The starting design was an antibody Fv modelled against small ubiquitin-related modifier 2-A-like isoform X1 from Myzus persicae.

Target sequence: MDVRVAPEPGSPITLTVMGPGEYCTQFRMKNTCQFKKLMIAYSNVTRLILESLRFQFEGDIINETDTPYSKNLSDGDMIKVFQPMD

Starting design: VH: EVQLAESGGGLVQPGGSLRLSCAASGFTFSDYAMHWVRQVTGNGLEWVSTIDDEGDIDYSDSVKGRFTVSRENAKNALFLQINGLRAGDTAVYYCARGVMVGSWILTLWGRGTLVTVSS VL: DIQMTQSPSSLSASLGDRVTITCRASQTISGFLNWYQQKPGKAPKLLIYGASYLLIGVPSRFSGSGSGTDFTLTISSLQPEDFATYYCQQGDDDSGITFGQGTRLEIK

A model of the two together, with the target as the first chain:
């Protein structure tokens, strides 16, 4: 029986990002890296306006200053990206 | 529009120096890592240096100790001081904007500026 | 230091052909390998990031695959505008940035 131990701070993590139009990509980052960098990178490769995007994990909003470590994300977890209605 | 424009290239003698500049426009410069990449005529691309959004710097071994990268975020400008120039430094020098997504991705490139080290 | 070796160095193909370019790393990399296209007199342009993800606006005839040390770029039906040199690039953490030597694609 495997006992899961929380990853060490600074460990690499790969996350799946599912965006509008079902555009799907992967991002790898250190688990202590702020999501701001992922959000900027996503805006770059999709050409979507960053301020128009909302990022969520399991229904909870992800803030720019959160990290995969602070939000207890695991390798392969999915972040969903939305463009909110006015 | 979103763009990068390099300047400062030219003809220089071996052992000489040049200062390359890169002007950025159309994006929040301070949020990005910036890179210098060069291309020797008839050859491929060679990474030169990175300065990230927090000011951390890295150089290729081929230029370490001779080249100095810097940025002035208030001026949306990236710089490369290139000293002790050798024939092998003859190349087009590109500035590039990068993001880290498991690896560096160079998402925007300038037009390049030519440095020629003669005889 | 990670070396990236592309094969072939140059290639001639006919319009409509399927073309495959390979890139081999000297050691295992994270799989986040990128591909760039460079036309004569122009700066390189990103096509594919993370081995297989097309940048928005890149035609669907381009695809990428691979992991570990072996990566490929495929053009499924060659078009006249695909005449260019193609570069693979790794930029894994702590390894610096390394490009392959390039593959020059000529259309017959």
């Amino acid at each position: 029986m495997d006992v899961r131990v929380a990853p060490e701070p600074g460990s690499p993590i790969t996350l799946t990002v599912m965006g509008p139009g079902e555009y799907c990509t992967q991002f790898r980052m250190k688990n202590t890296c702020q999501f701001k960098k992922l959000m900027i990178a996503y805006s770059n490769v999709t050409r979507l306006i960053l301020e128009s995007l909302r990022f969520q994990f399991e229904g909870d909003i992800i803030n720019e200053t959160d990290t995969p470590y602070s939000k207890n994300l695991s390798d392969g977890d999915m972040i969903k990206v939305f463009q909110p209605m006015d | 529009e979103v763009q990068l424009a390099e300047s400062g290239g030219g003809l220089v003698q071996p052992g000489g120096s040049l200062r390359l500049s890169c002007a950025a426009s159309g994006f929040t410069f301070s949020d990005y890592a910036m890179h210098w990449v060069r291309q020797v005529t008839g050859n491929g691309l060679e990474w030169v240096s990175t300065i990230d959004d927090e000011g951390d710097i890295d150089y290729s071994d081929s230029v370490k100790g001779r080249f100095t990268v810097s940025r002035e975020n208030a001026k949306n400008a990236l710089f490369l001081q290139i000293n002790g120039l050798r024939a092998g430094d003859t190349a087009v020098y590109y500035c590039a904007r990068g993001v880290m997504v498991g690896s560096w991705i160079l998402t925007l490139w300038g037009r390049g500026t030519l440095v020629t080290v003669s005889s | 230091d990670i070396q990236m070796t592309q094969s072939p160095s140059s290639l001639s193909a006919s319009l409509g052909d399927r073309v495959t370019i390979t890139c081999r790393a000297s050691q295992t990399i994270s799989g986040f390998l990128n591909w760039y296209q460079q036309k004569p007199g122009k700066a390189p342009k990103l096509l594919i990031y993370g081995a297989s993800y097309l940048l928005i606006g890149v035609p669907s005839r381009f695809s990428g695959s691979g992991s570990g040390t072996d990566f490929t770029l495929t053009i499924s039906s060659l078009q006249p505008e695909d005449f260019a040199t193609y570069y693979c690039q790794q930029g894994d953490d702590d390894s610096g940035i390394t490009f392959g030597q390039g593959t020059r694609l000529e259309i017959k």

All structures and effects described here came from structure prediction, and real binding may differ. Heavy- and light-chain residues carry the prefixes H: and L:, while target residues have none. Numbering is sequential along each chain, not by an antibody scheme.

The Fv lay across a target helix and the strands beside it. On the helix, H:D31 and H:D53 formed salt bridges with K36 and K37, H:V99 rested on A41, and H:Y32, H:R97 and H:T107 hydrogen-bonded to N44. On the strands, H:V101 and L:F32 met F27, H:G102 paired with the R28 backbone, and L:Y49 and CDR-L2 covered Y23 to Q26, along with the helix end at V45. This design served as the first reference, the best so far, on which mutations were made and judged.

## Design 1: H:V101I/L:G31K

The H:V101I/L:G31K substitutions were predicted to be neutral with respect to affinity. In CDR-H3, the longer isoleucine kept F27 and also reached A41 and V45, while the CDR-L1 lysine only grazed Q26. L:F32 lost F27 and L:I56 lost T46, which may have offset the added hydrophobic contact. Neither mutation was kept.

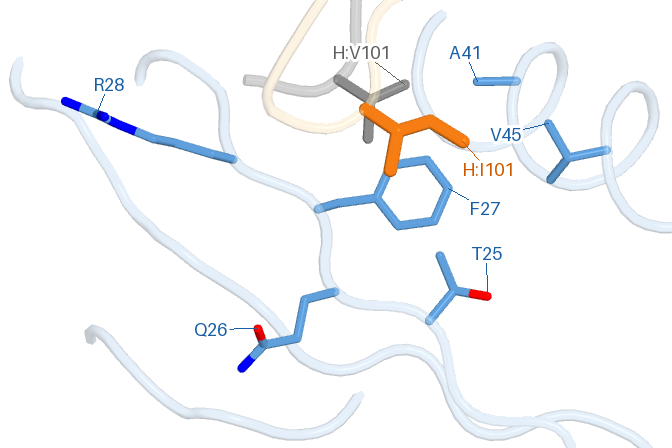
H:V101I near target F27, A41 and V45, with the old side chain gray, the new one orange and target residues blue. In every panel, a dashed line is a polar contact in that particular model; the text follows the consensus of the predictions, so the two can differ.

## Design 2: L:F32T

Next to the reference, the L:F32T variant was predicted to bind worse. The CDR-L1 phenylalanine had lain against F27 and R28, whereas threonine made no lasting contact, and the backbone bond between H:G102 and R28 also disappeared. A small polar side chain was probably too short to cover this strand, and the phenylalanine stayed.

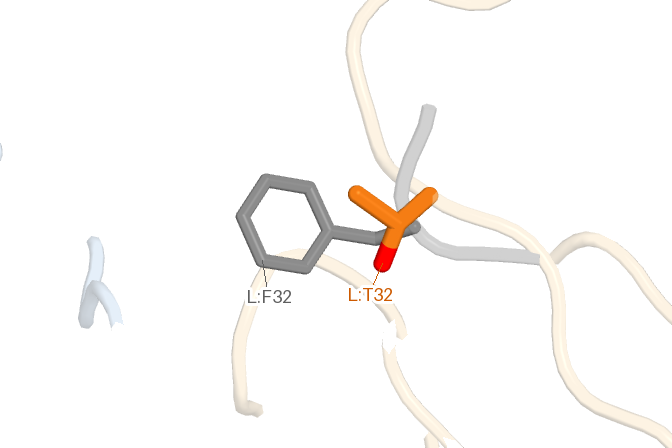
L:F32T, with the old binder laid onto the new pose and no target residue close enough to be drawn.

## Design 3: L:S30D/L:F32W

The L:S30D/L:F32W variant bound tighter than the reference in the model. Serine had only brushed R28, but aspartate formed a salt bridge with it, and tryptophan preserved the contacts with F27 and R28 using a broader ring. An acid and an aromatic face both suit arginine, so either CDR-L1 mutation could have been responsible. This design became the reference.

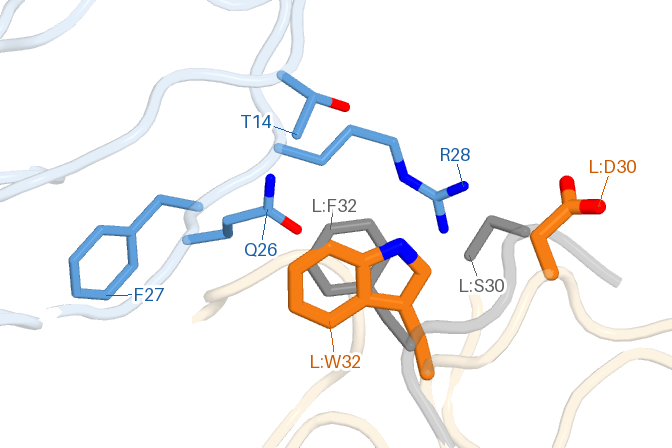
L:F32W and L:S30D beside target F27 and R28.

## Design 4: H:D53S/L:Y49T

Modelling suggested that, upon H:D53S/L:Y49T, the binder lost much affinity. Serine in CDR-H2 could not replace the salt bridge to K37. At framework position L:49, threonine gave up the tyrosine's hydrogen bond to T25 and scarcely reached V45, and nearby L:Y53 let go of Q26. Both helix and strand contacts suffered, so the loss could not be assigned to one mutation.

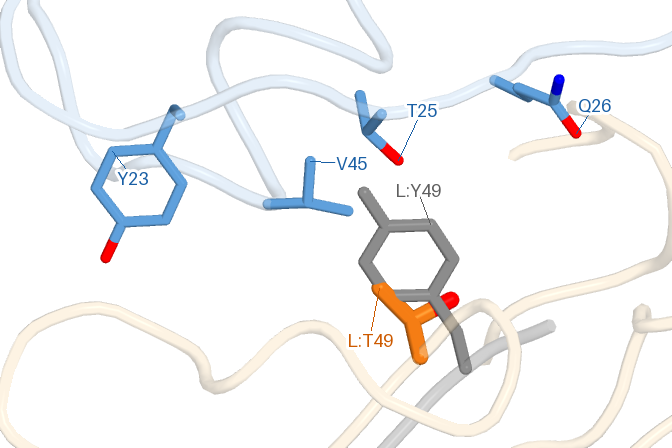
L:Y49T near target T25 and V45.

## Design 5: H:Y32H

For the H:Y32H variant, predicted binding was on par with that of the reference. The smaller CDR-H1 ring still leaned on I40 and hydrogen-bonded to N44, losing only its packing against the latter. Histidine apparently met the needs of this partly polar spot, but the mutation was not adopted at this stage.

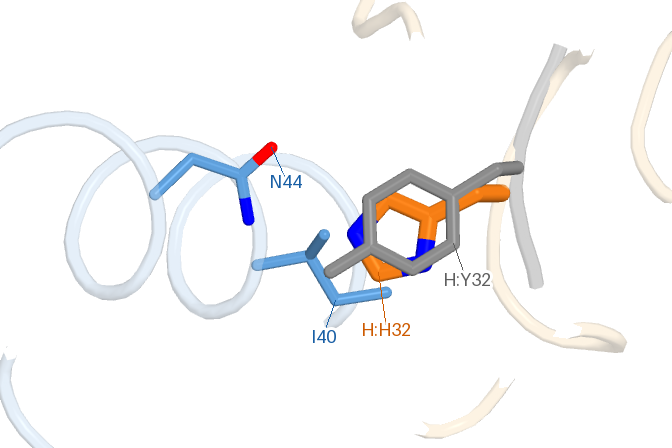
H:Y32H beside target I40 and N44.

## Design 6: H:D53G/L:D30K

The H:D53G/L:D30K substitutions sharply reduced predicted affinity. The salt bridges to K37 and R28 both vanished, and neither new residue held any contact with the target. Glycine offered K37 no charge, while lysine would be expected to repel R28. CDR-L2 also lost backbone bonds to Y23 and V45. Both aspartates were retained.

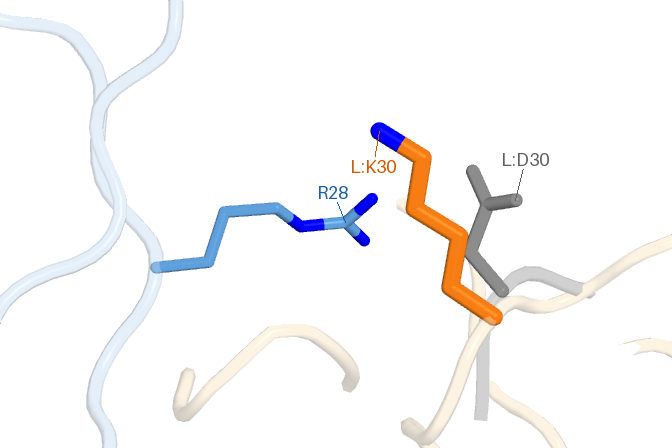
L:D30K near target R28.

## Design 7: H:G102R/L:D30N

Compared with the reference, H:G102R/L:D30N was expected to bind far worse. The CDR-H3 arginine hydrogen-bonded to Q26 in place of the glycine's backbone bond to R28, and uncharged asparagine lost the R28 salt bridge. L:W32 also came away from F27 and R28, suggesting that the arginine crowded it. The reference was unchanged.

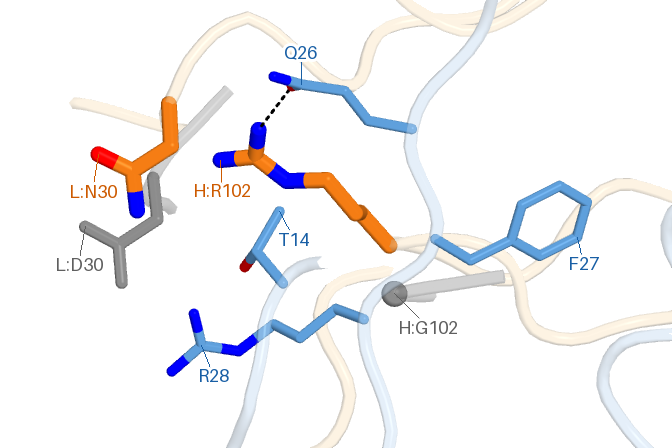
H:G102R and L:D30N near target Q26, F27 and R28.

## Design 8: H:D53Y/H:V101Y

Set against the reference, H:D53Y/H:V101Y bound much more weakly in the prediction. H:Y53 lay against K37 without balancing its charge. H:Y101 spread over T25, F27, A41, Y42 and V45 and hydrogen-bonded to T25, but lacked the valine's backbone bond to R28. L:W32 lost F27, and the R28 salt bridge passed from L:D30 to L:D92. The wider footprint apparently did not repay these disruptions.

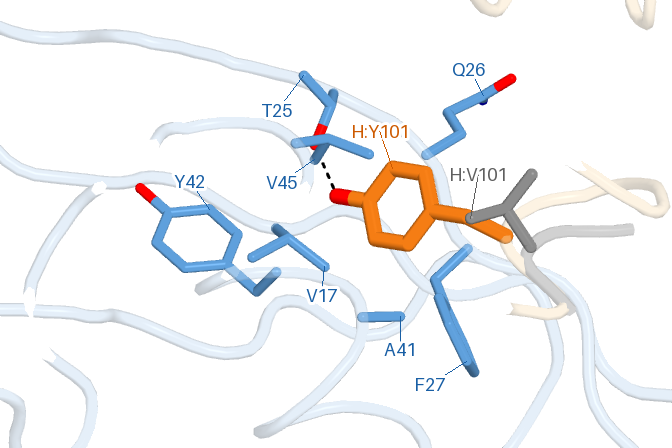
H:V101Y among target T25, F27, A41, Y42 and V45.

## Design 9: H:Y32F/H:V99D

According to the model, the binder lost affinity upon H:Y32F/H:V99D. Phenylalanine kept I40 but, lacking a hydroxyl, could not hydrogen-bond to N44. The CDR-H3 aspartate did bond to N44, yet it placed a charge against nonpolar A41, and H:T107 lost its hold on N44. Either the disturbed hydrogen bonding or the misplaced charge could explain the result, and neither mutation was kept.

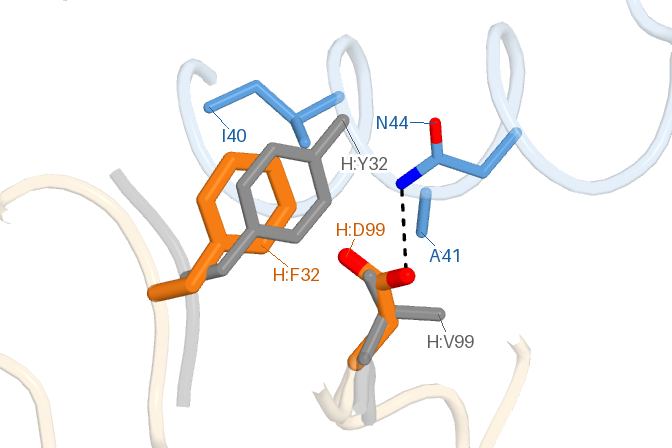
H:V99D and H:Y32F near target I40, A41 and N44.

## Design 10: H:V99W/L:D30N

The computed binding of H:V99W/L:D30N was far weaker than that of the reference. The variant could not be placed reliably on the target, so its contacts were unknown. Valine had sat against A41 and N44, where tryptophan was plausibly too bulky, and asparagine removed the charge that had paired with R28.

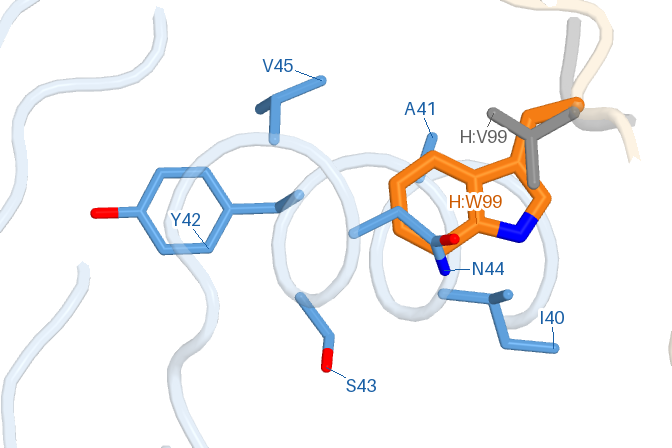
H:V99W near target I40, A41 and N44, with the variant laid onto the earlier design's pose.

## Design 11: H:V101G/L:Y53N

The H:V101G/L:Y53N substitutions left predicted affinity about the same. Glycine surrendered the valine's contact with F27 and backbone bond to R28, and the CDR-L2 asparagine gave up the tyrosine's grip on T25 and Q26. A new salt bridge from L:D94 to K30 and contact between L:W32 and T14 may have compensated. The design was not carried forward.

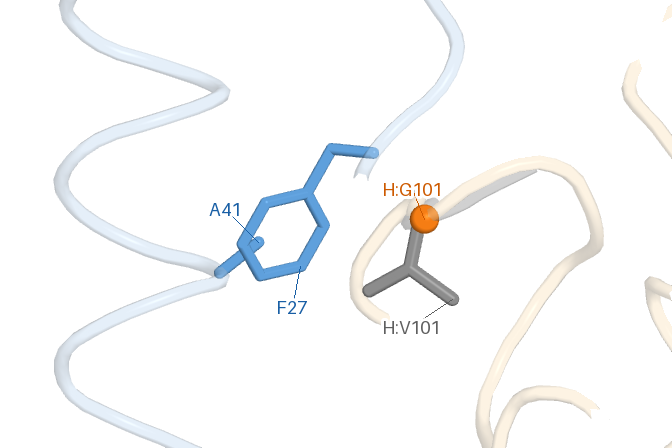
H:V101G near target F27 and A41.

## Design 12: H:R97K/H:G102L

Relative to the reference, H:R97K/H:G102L was modelled to bind far worse. Lysine, at the base of CDR-H3, preserved the hydrogen bond to N44, while leucine kept the backbone bond to R28 and added contact with Q26. However, L:W32 again lost F27 and R28, which cast suspicion on the bulk at H:102 without excluding the lysine.

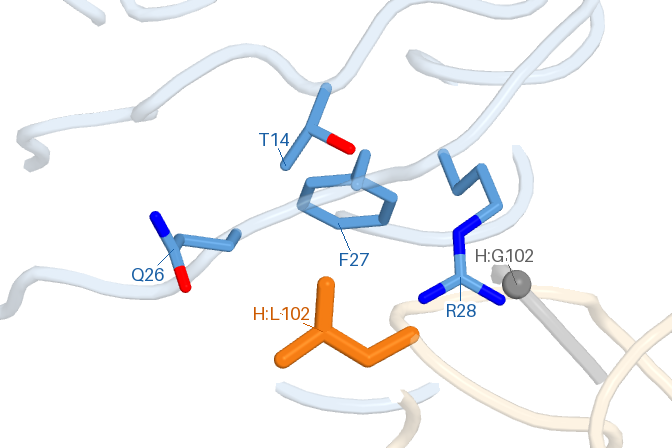
H:G102L near target Q26, F27 and R28.

## Design 13: H:G102Q

The H:G102Q variant was predicted to bind much more weakly than the reference. Glutamine settled against Q26, the backbone bond to R28 was lost, L:W32 left F27 and R28, and L:Y49 lost its bond to T25. This lone mutation isolated the position. Since charged, nonpolar and polar replacements had all dislodged the tryptophan, size was the likely problem, and glycine was retained.

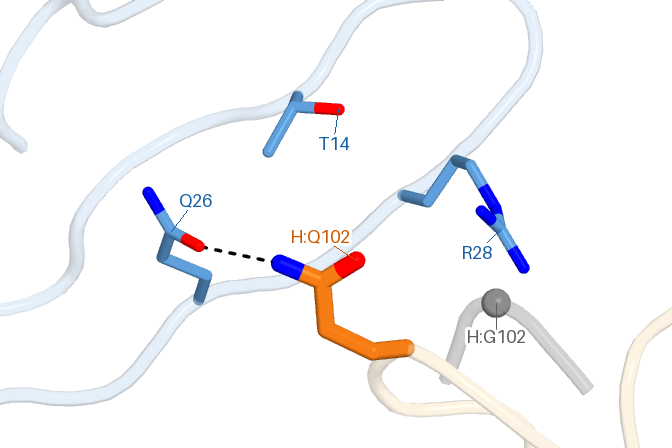
H:G102Q near target T14, Q26 and R28.

## Design 14: H:V99I/H:G102A

Modelling indicated that affinity fell upon H:V99I/H:G102A. Isoleucine made the same contacts with A41 and N44 as valine, and alanine both touched R28 and bonded to its backbone, although H:V101 lost its own bond there. L:W32 kept its contacts, consistent with a milder penalty than in the designs with larger residues at H:102. The contacts did not clearly explain the decline.

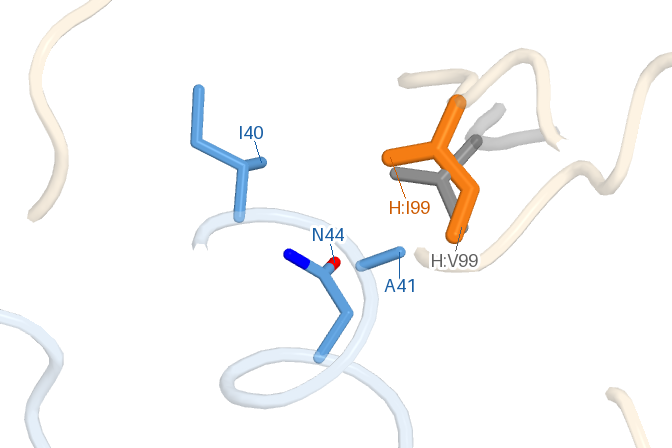
H:V99I against target I40, A41 and N44.

## Design 15: H:Y32H/H:M100N

For H:Y32H/H:M100N, predicted binding was stronger than that of the reference. Histidine behaved as in design 5, and asparagine lay loosely near C33 and K37, whereas methionine had skimmed A41. The main change was next door in CDR-H3, where H:V101 left F27 and R28 for M29, K37 and a backbone bond with K30. Because H:Y32H alone had been neutral, H:M100N probably enabled this shift, perhaps together with the histidine. This design became the reference.

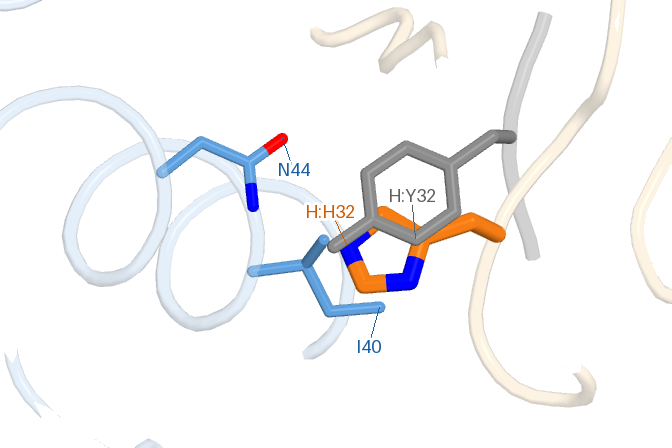
H:Y32H next to target I40 and N44.

## Design 16: H:H32Y/H:V101I

The H:H32Y/H:V101I substitutions greatly reduced affinity in the model. The restored tyrosine regained its packing against N44, and isoleucine added F27 and C33 to the contacts with M29 and K37. However, the backbone bond to K30 was lost, as was a contact between L:W32 and P12. These changes seemed small for so large a drop, and the reference stood.

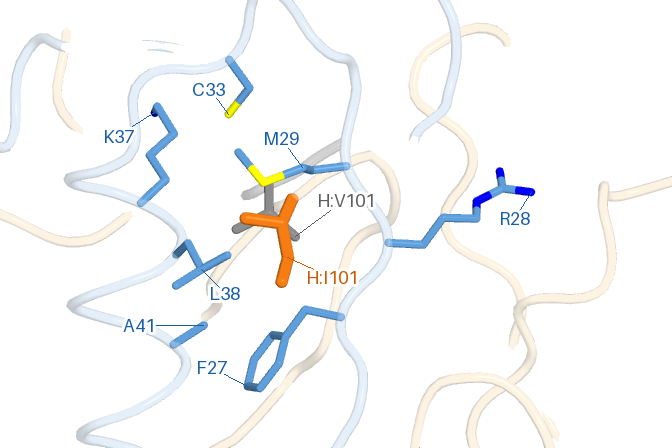
H:V101I near target F27, M29, C33 and K37.

## Design 17: H:V101I

Next to the reference, H:V101I alone was predicted to bind better. Isoleucine kept M29, K37 and the K30 backbone bond while extending to F27, C33 and A41, probably filling the space between strand and helix more completely. Design 16 differed only in having tyrosine at H:32, so histidine mattered in this background despite its earlier neutrality. The isoleucine was carried into the new reference.

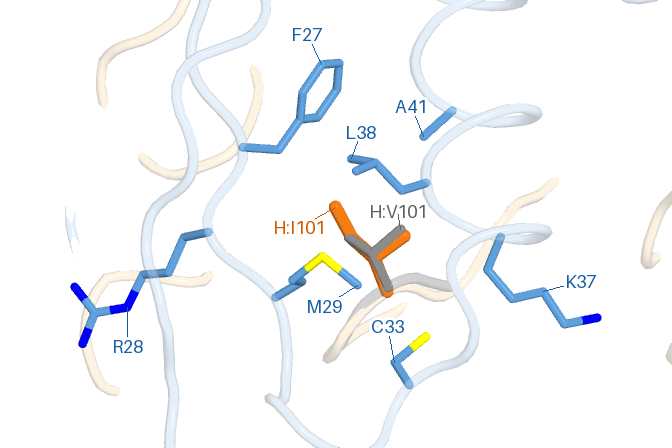
H:V101I among target F27, M29, C33, K37 and A41.

## Design 18: L:D30V/L:D93R

The L:D30V/L:D93R variant bound far more weakly than the reference in the prediction. L:D30 had by then been bonding to R28 through the backbone, and valine preserved that link. In CDR-L3, arginine broke the salt bridge to K30 and brought a like charge near it. This reversal was the likelier cause, though it was not tested alone, and neither mutation was kept.

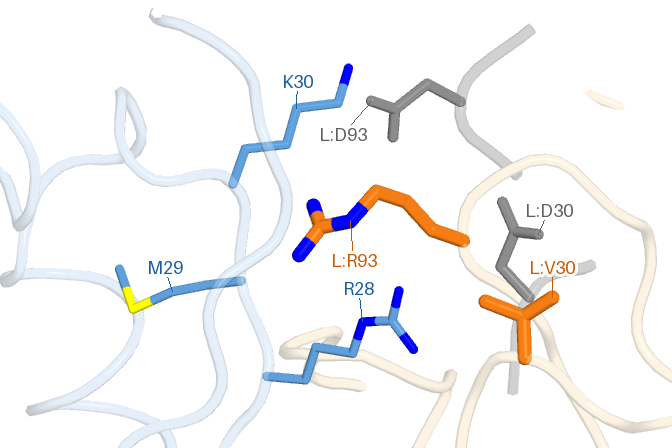
L:D30V and L:D93R near target R28, M29 and K30.

## The final design and the target's preferences

Design 17 was the best overall, carrying H:Y32H/H:M100N/H:V101I/L:S30D/L:F32W. It had a confidently modelled interface and was predicted to bind far better than the starting design.

Final design: VH: EVQLAESGGGLVQPGGSLRLSCAASGFTFSDHAMHWVRQVTGNGLEWVSTIDDEGDIDYSDSVKGRFTVSRENAKNALFLQINGLRAGDTAVYYCARGVNIGSWILTLWGRGTLVTVSS VL: DIQMTQSPSSLSASLGDRVTITCRASQTIDGWLNWYQQKPGKAPKLLIYGASYLLIGVPSRFSGSGSGTDFTLTISSLQPEDFATYYCQQGDDDSGITFGQGTRLEIK

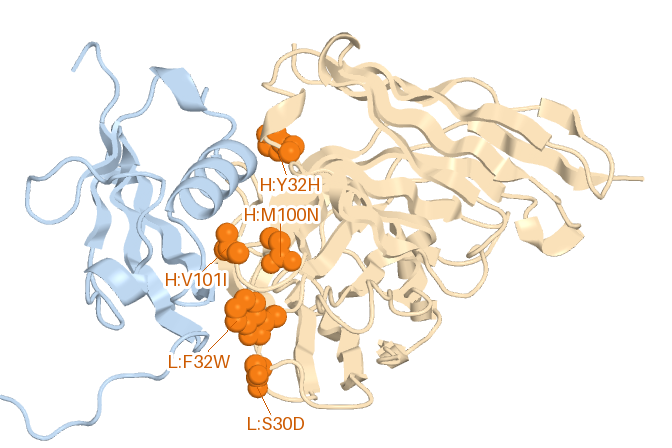
The final complex, with the target pale blue, the binder pale orange and side chains that differ from the start shown as orange spheres.

The predictions favored a branched hydrophobic residue at H:101, lodged among F27, M29, C33, K37 and A41 with its backbone bonded to K30. Isoleucine helped once the loop had shifted, with asparagine at H:100 and histidine at H:32. They also favored a large aromatic at L:32 over R28 to K30, and acids around this core: H:D31 facing K36, H:D53 facing K37, L:D93 facing K30 and L:D30 near R28. The evidence for the acids came from contacts and paired mutations only. Along the helix, the best design kept compact H:V99 on I40 and A41 and a hydrogen bond from H:T107 to N44, while L:Y49 spanned T25, F27 and V45.

The predictions argued against enlarging H:G102, shrinking L:32 to threonine, or restoring tyrosine at H:32 in the final background. Less directly, they disfavored bulk or charge at H:99, shortening L:Y49, and removing or reversing the acids that faced this positively charged surface.